The starting design was an antibody Fv, modelled with its heavy and light chains side by side against a plasmid stabilization protein from Aquimarina.

Target sequence: MVLKTALQFAKDFKSIKDVSLRHKVKHVLESLKTAKSVNDVPHFKKINGNDKAYKMGIGFYYLVGIITSEQEITLMRLLHRDQVLQVIKNT

Starting design: VH: DVQLVESGGGLVQPGGSRKLSCSASGFNIGDYWMHWVRQAPEKGLEWVAYIDLEGGDTYYADTVKGRFTISRDDPKNTLFLQMTSLRSEDTAMYYCVRYPGPSSPSPGFFWGQGTTLTVSS VL: DIVMTQATSSVPVTPGESVSISCRSSKSLLLSFGINSLYWFLQRPGQSPQLLIYRASNRDSGVPDRFSGSGSGTAFTLTISRLEAEDVGVYYCMQMAQPPMTFGAGTKLELK

Backbone model:
Amino acid sequence: MVLKTALQFAKDFKSIKDVSLRHKVKHVLESLKTAKSVNDVPHFKKINGNDKAYKMGIGFYYLVGIITSEQEITLMRLLHRDQVLQVIKNT
Amino acid sequence: DVQLVESGGGLVQPGGSRKLSCSASGFNIGDYWMHWVRQAPEKGLEWVAYIDLEGGDTYYADTVKGRFTISRDDPKNTLFLQMTSLRSEDTAMYYCVRYPGPSSPSPGFFWGQGTTLTVSS
Amino acid sequence: DIVMTQATSSVPVTPGESVSISCRSSKSLLLSFGINSLYWFLQRPGQSPQLLIYRASNRDSGVPDRFSGSGSGTAFTLTISRLEAEDVGVYYCMQMAQPPMTFGAGTKLELK
Repeated sequence: MVLKTALQFAKDFKSIKDVSLRHKVKHVLESLKTAKSVNDVPHFKKINGNDKAYKMGIGFYYLVGIITSEQEITLMRLLHRDQVLQVIKNT
Repeated sequence: DVQLVESGGGLVQPGGSRKLSCSASGFNIGDYWMHWVRQAPEKGLEWVAYIDLEGGDTYYADTVKGRFTISRDDPKNTLFLQMTSLRSEDTAMYYCVRYPGPSSPSPGFFWGQGTTLTVSS
Repeated sequence: DIVMTQATSSVPVTPGESVSISCRSSKSLLLSFGINSLYWFLQRPGQSPQLLIYRASNRDSGVPDRFSGSGSGTAFTLTISRLEAEDVGVYYCMQMAQPPMTFGAGTKLELK
């Protein structure tokens, strides 16, 4: 798949100091690059109320992406579950 | 109604095995991180294990590593804890605990009623 | 592992007074955007634990406003104003900042 990253995703990733978590995230990025479509990547689930938004859990974090076609994904955020819950409540 | 109902406890001999179940209703566990937490008689809370979303990683307390296995059957809305090589210090009330998911607008940190495991000769 | 410390194990209380319970963590629980991954639970005698405060300072639905949480980083406080008899039980703090999830040893409130 074509993998793109938003500026905020790059900032989110750089803020993670845990080496093991950083390695897990990198492994997921490589899996996305080699997959034929999002449906071939395990553990990605649609976010309710959005046709193109997907989430995946990694440790206590969520990887959030936008699918623009079957072969293109833009990674938007990498957020701790508590950050995701706080954002949802505030909307 | 959100409910978590644990079962499968009871009396077990040291070295024995037991499988605990936690049946969920009112929500889909597939969207949540699920935990087992235990409390020995008149003691504090001790985390035992957690399982990430479907097909995700599992984590264990050092006190149970190699002996306990957490699993989930999301189509059946059920969480499990398979316990082997049980010891007297495993005697406790075992709670199934739901940690909030991104599809929940509230924190949703919810505890079941518990099931008691007694490991004794 | 992040160690959670509740220095006081028991506090005798009288209805109507204000009480504060401390919790400290061995590492900062502060995430980006000012969010602390710290939770407070109450376990009343013979009951399962129930959530009181999530993310350090937010009351769960149905929790009376006499309960408030404060603090950030490594030091946190639960305050109960105008304590009621039903508030007795054991109060636990817990962190979810990083695996494994860990609890304090608990602080018991009991009537004098």

Residues are numbered sequentially along each chain, not by an antibody convention. All structures and outcomes here were computed rather than measured, and each effect came from comparing predicted interfaces.

Heavy-chain Trp33 and Tyr50 and light-chain Met96 and Pro99 gathered around Phe60, in a target loop. Nearby, heavy-chain CDR-H3 met Arg81, Asp82 and Leu85 on a target helix. The light chain also lay along that helix, with Ser37 and Tyr39 hydrogen-bonded to the target's Asp82, and Leu31 resting against its His80 and Gln83. Each trial altered the template, meaning the best design so far, and was judged against it.

The first trial, light-chain Ile35Leu, performed on a par with the template in silico. In CDR-L1, leucine lay against the target's Gln83 and Gln86 just as isoleucine had, as might be expected of two similarly sized hydrophobic residues. A new hydrogen bond from heavy-chain Tyr59 to the backbone of target Gly59 brought no clear advantage, and the change was not kept.

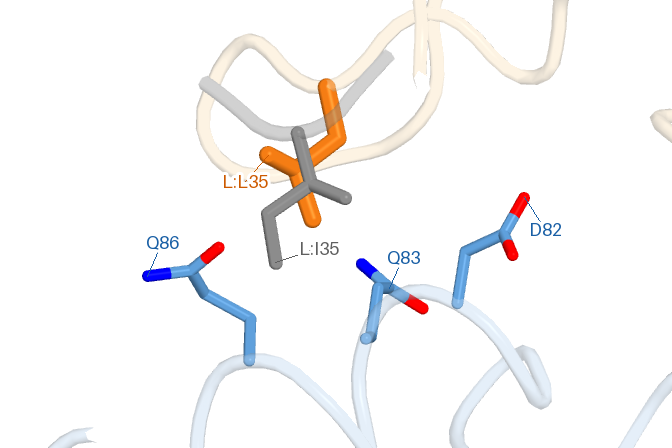
Light-chain Ile35Leu near target Asp82, Gln83 and Gln86, with the old side chain gray, the new one orange and the target's residues blue. Only one of the repeated predictions is pictured each time, with dashes for its possible hydrogen bonds; only those that persist from model to model count as bonds in the text.

Light-chain Ile35Arg, in trial 2, also matched the template. The long, charged arginine gave up isoleucine's packing and only grazed the target's Gln86. Meanwhile, light-chain Phe33 settled against target His80 and Gln83, which may have offset the loss. Isoleucine stayed.

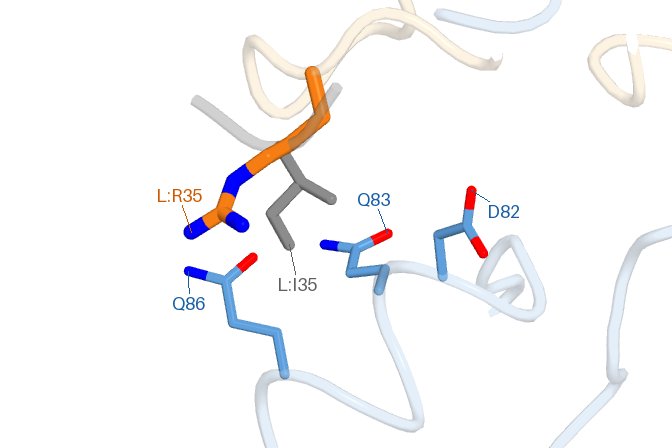
Light-chain Ile35Arg with target Asp82, Gln83 and Gln86.

Trial 3 combined heavy-chain Leu53Gln with light-chain Ile35Thr and made no appreciable difference in silico. Leu53, in CDR-H2, had packed against the target's Tyr62, whereas glutamine merely brushed Tyr62 and Lys55. The small Thr35 scarcely reached target Asp82 and Gln83, and heavy-chain Pro100 lost its contact with target Leu85. Neither change was kept, but the tolerance suggested that these hydrophobic contacts were not decisive.

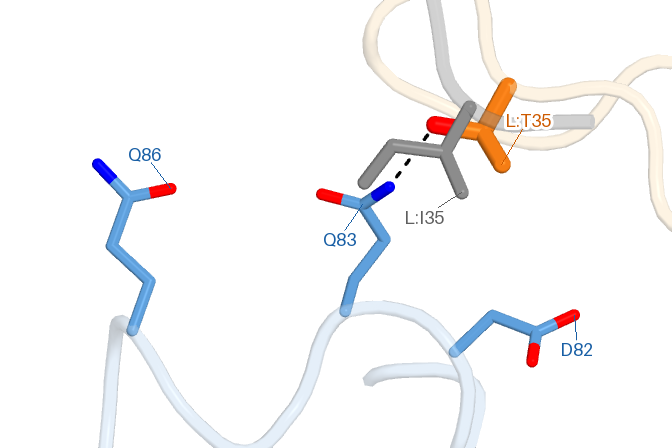
Light-chain Ile35Thr with target Asp82, Gln83 and Gln86.

With light-chain Asn58Asp, trial 4 came out level with the template. This CDR-L2 asparagine had been just within reach of the target's Lys89. An aspartate could in principle pair with that lysine, but it made no lasting target contact, and the starting design remained the template.

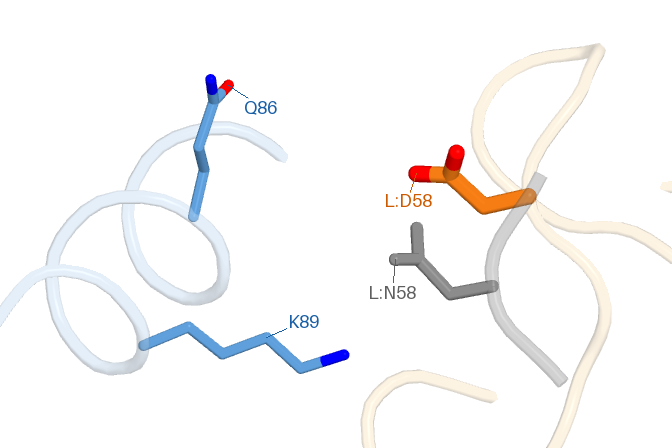
Light-chain Asn58Asp with target Gln86 and Lys89.

In trial 5, heavy-chain Asp52Gln/light-chain Ala97Leu outperformed the template in silico. Asp52, in CDR-H2, had hardly reached the target's Gly57 and Ile58. Glutamine, longer and able to donate hydrogen bonds, packed against Gly57 and bonded to the backbone of both Gly57 and Gly59. Glycines leave the main chain accessible, which suits such a side chain. In CDR-L3, Leu97 kept the backbone hydrogen bond that alanine had made to target His80. The contacts pointed to Gln52 as the likelier contributor, although neither change was tested alone. Both entered the template.

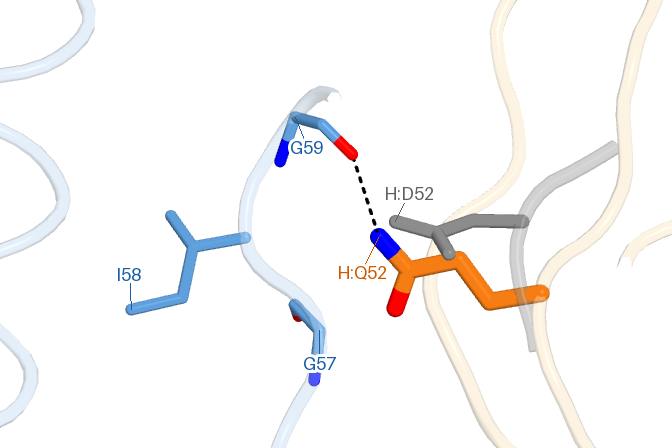
Heavy-chain Asp52Gln with target Gly57, Ile58 and Gly59.

Heavy-chain Gly56Leu/Pro100Gly, in trial 6, neither outperformed nor underperformed the new template. Leu56 packed against the target's His43, which glycine had only skimmed. In CDR-H3, however, Gly100 lost proline's backbone hydrogen bond to target Arg81, and Pro102 came away from target Tyr62. Heavy-chain Asp31 and Asp57 gained salt bridges to target Lys45 and Lys24, respectively. Gains and losses may have cancelled, and the pair was set aside.

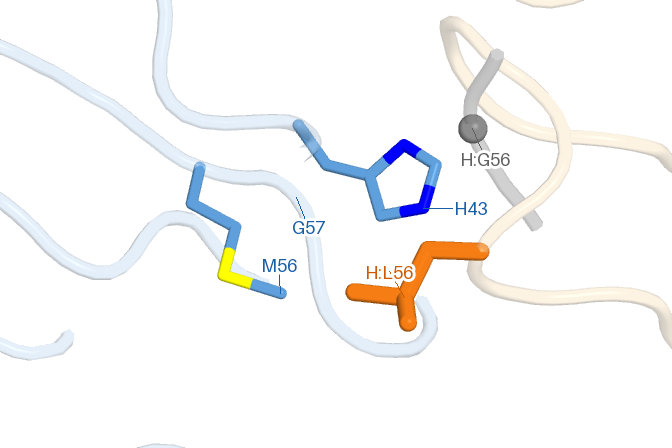
Heavy-chain Gly56Leu with target His43, Met56 and Gly57.

Trial 7, heavy-chain Gly56Leu/light-chain Leu31Asp, underperformed by a wide margin in silico. The complex could not be modelled with confidence, so there were no new contacts to interpret. Because Leu56 had been tolerated in the previous trial, suspicion fell on Asp31. It replaced the leucine lying against target His80 and Gln83 with a short, charged group, near the target's likewise negative Asp82. The pair was discarded.

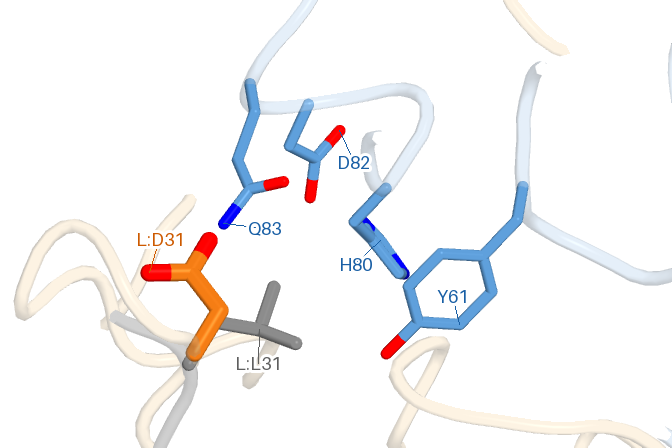
Light-chain Leu31Asp with target Tyr61, His80, Asp82 and Gln83.

Heavy-chain Asp57Val/light-chain Asn58Trp underperformed the template in trial 8 and was dropped. Beforehand, Asp57 had only grazed the target's Gly57, and Asn58 had no stable target contact. Both changes put hydrophobic side chains in place of polar ones at the margins of the interface, but no reliable pose emerged, and the old contacts did not explain the decline.

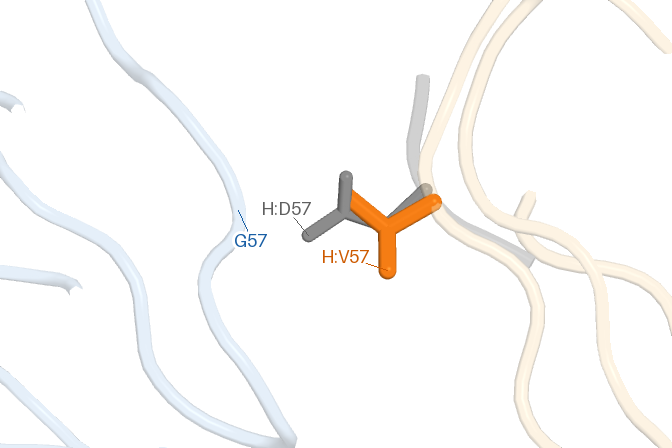
Heavy-chain Asp57Val with target Gly57.

Trial 9 brought heavy-chain Gly56Gln/light-chain Leu31Asn, which underperformed heavily in silico and was not kept. Again the binder's placement was too uncertain to read. Asparagine is uncharged, so if light-chain position 31 was responsible in both this trial and trial 7, charge alone could not be the reason. Losing leucine's nonpolar surface against target His80 and Gln83 would fit both, although a contribution from Gln56 could not be excluded.

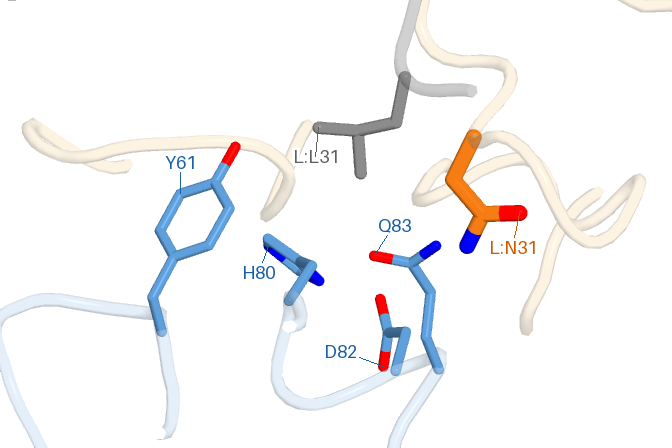
Light-chain Leu31Asn with target Tyr61, His80, Asp82 and Gln83.

A single change, light-chain Pro99Glu, outperformed the template in trial 10. The CDR-L3 proline had packed against the target's Phe60. Glutamate preserved that packing and added a salt bridge to target Lys24. Its methylene groups can lie against an aromatic ring while its carboxylate reaches a positive charge, which probably explained the gain. Glu99 joined the template.

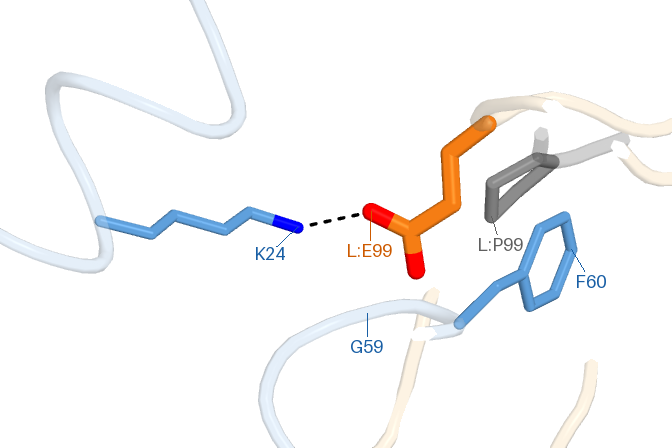
Light-chain Pro99Glu with target Lys24, Gly59 and Phe60.

In trial 11, heavy-chain Gly56His/light-chain Leu31Phe underperformed in silico. His56 packed against the target's His43 and hydrogen-bonded to the backbone of its Gly57, while Phe31 retained leucine's contacts with target His80 and Gln83. Light-chain Ile35, though, lost a contact it had by then made with target Asp82. The contacts did not readily account for the result. Perhaps position 31 needed leucine's shape as well as its hydrophobicity, but His56 could also have been the cause. The template stood.

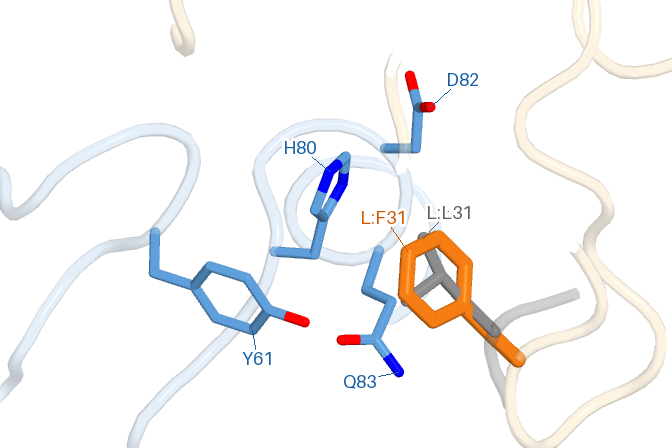
Light-chain Leu31Phe with target Tyr61, His80, Asp82 and Gln83.

Heavy-chain Gly55Thr/Ser103Thr left performance essentially unchanged in trial 12. In CDR-H2, Gly55 had lightly touched the target's His43, and threonine instead brushed its Val28. In CDR-H3, Thr103 just reached target Leu85, where serine had made no consistent contact. Light-chain Phe33 gained packing against target Gln86, but neither threonine found a firm partner, and the pair was not adopted.

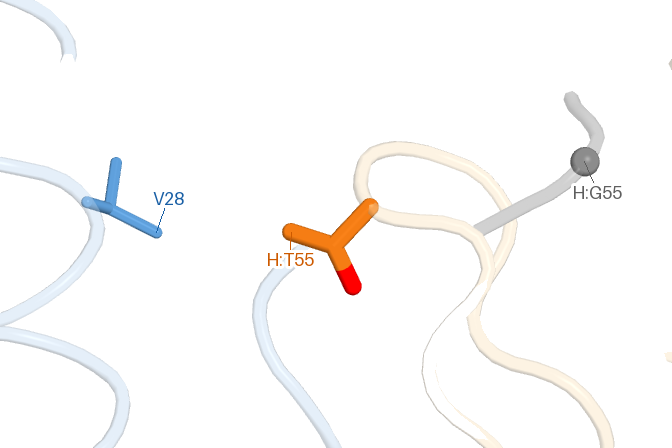
Heavy-chain Gly55Thr with target Val28, the old binder laid onto the new pose.

Trial 13, heavy-chain Gly56Ala/light-chain Ser32Lys, was comparable to the template in silico. Alanine stayed as marginal to the target's His43 as glycine had been. In CDR-L1, lysine gave up serine's hydrogen bond to target Gln83 and made only glancing contacts with Gln8, Lys11, Asp12, Ser15 and Gln83. Light-chain Arg55 gained packing and a hydrogen bond with target Gln86, possibly compensating. Neither change was carried forward.

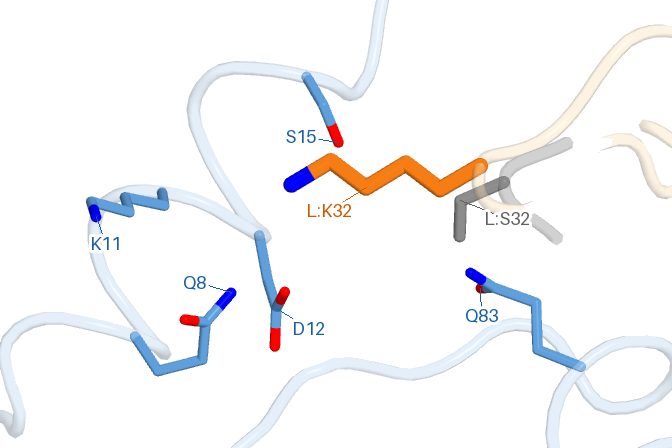
Light-chain Ser32Lys with target Gln8, Lys11, Asp12, Ser15 and Gln83.

No clear difference came of heavy-chain Asp57Gly in trial 14. Both the old and the new residue made only faint contact with the target's His43, so this CDR-H2 side chain seemed to contribute little. Heavy-chain Gln52 lost its hydrogen bond to the backbone of target Gly59 without evident cost. The template kept its aspartate.

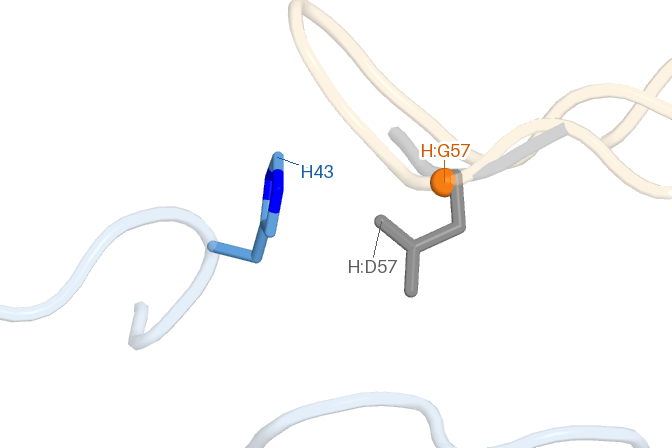
Heavy-chain Asp57Gly with target His43.

Trial 15 paired heavy-chain Gly55Thr with light-chain Met96Gln and outperformed the template in silico. Met96, in CDR-L3, had packed against the target's Phe60 and Arg81. Glutamine kept the backbone hydrogen bond to target His80, shifted its packing to His80 and Asp82, and hydrogen-bonded to Arg81 and Asp82. An amide both donates and accepts hydrogen bonds, which suits neighbouring residues of opposite charge.

This time Thr55 packed against target His43 and Gly57, where glycine had only grazed His43. Heavy-chain His35 gained a hydrogen bond to target Arg81, and heavy-chain Glu54 gained a salt bridge to target Lys55 and a backbone hydrogen bond to target Lys45. Light-chain Ile35 lost its packing against Asp82. Since Thr55 had brought no gain in trial 12, Gln96 may have been the main contributor, but the two could have acted together. Both were carried forward.

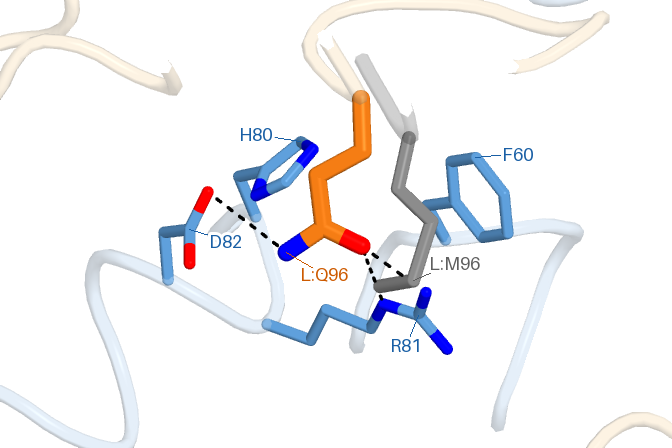
Light-chain Met96Gln with target Phe60, His80, Arg81 and Asp82.

Light-chain Ser32Lys/Gln98Glu, in trial 16, underperformed the updated template. Lys32 traded serine's hydrogen bond to target Gln83 for a salt bridge with target Asp12. In CDR-L3, Glu98 still packed against target Asp18, as glutamine had, but now brought two negative charges close together. Heavy-chain Glu54 also lost its bond to target Lys45, and light-chain Phe33 its packing against target Val87. As Lys32 had been tolerated in trial 13, repulsion at Glu98 was the more plausible cause. Neither change was retained.

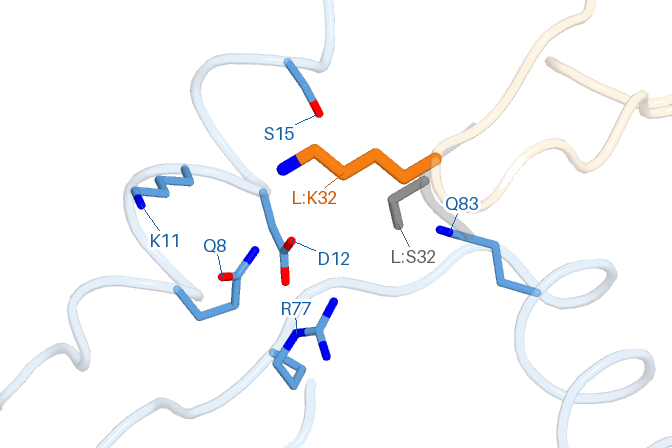
Light-chain Ser32Lys with target Gln8, Lys11, Asp12, Ser15, Arg77 and Gln83.

The best design overall was therefore the one from trial 15, carrying heavy-chain Asp52Gln/Gly55Thr and light-chain Met96Gln/Ala97Leu/Pro99Glu. It far outperformed the starting design in silico, though its interface was predicted with only moderate confidence.

Final design: VH: DVQLVESGGGLVQPGGSRKLSCSASGFNIGDYWMHWVRQAPEKGLEWVAYIQLETGDTYYADTVKGRFTISRDDPKNTLFLQMTSLRSEDTAMYYCVRYPGPSSPSPGFFWGQGTTLTVSS VL: DIVMTQATSSVPVTPGESVSISCRSSKSLLLSFGINSLYWFLQRPGQSPQLLIYRASNRDSGVPDRFSGSGSGTAFTLTISRLEAEDVGVYYCMQQLQEPMTFGAGTKLELK

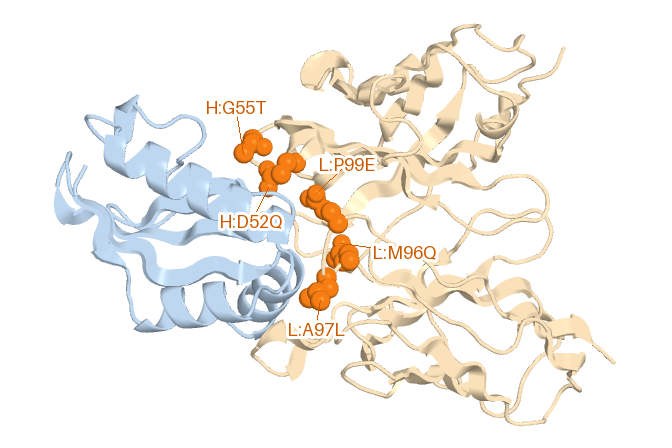
The whole final complex, with the target pale blue, the binder pale orange and the side chains that differ from the start as orange spheres.

For this target, the predictions favored a binder that covered the Phe60 loop and answered the His80 to Gln83 stretch with both packing and hydrogen bonds. Heavy-chain Trp33 and Tyr50 supplied aromatic surfaces for Phe60. The target's Arg81 and Asp82 were met by polar groups from heavy-chain His35 and Tyr99 and light-chain Ser37, Tyr39 and Gln96. Leucine was preferred at light-chain position 31, against target His80 and Gln83. Around this core, the predictions favored glutamine at heavy-chain 52 for the target's Gly57 to Gly59 backbone, possibly threonine at heavy-chain 55 beside its His43, and, in the one gain isolated by a single change, glutamate at light-chain 99 for its Lys24.

The predictions argued against replacing light-chain Leu31, especially with a small polar or acidic residue, and against an acid at light-chain 98 beside target Asp18. They also disfavored combining heavy-chain Val57 with light-chain Trp58. All of these cautions rested on paired changes. Light-chain position 35 tolerated varied side chains without any predicted benefit.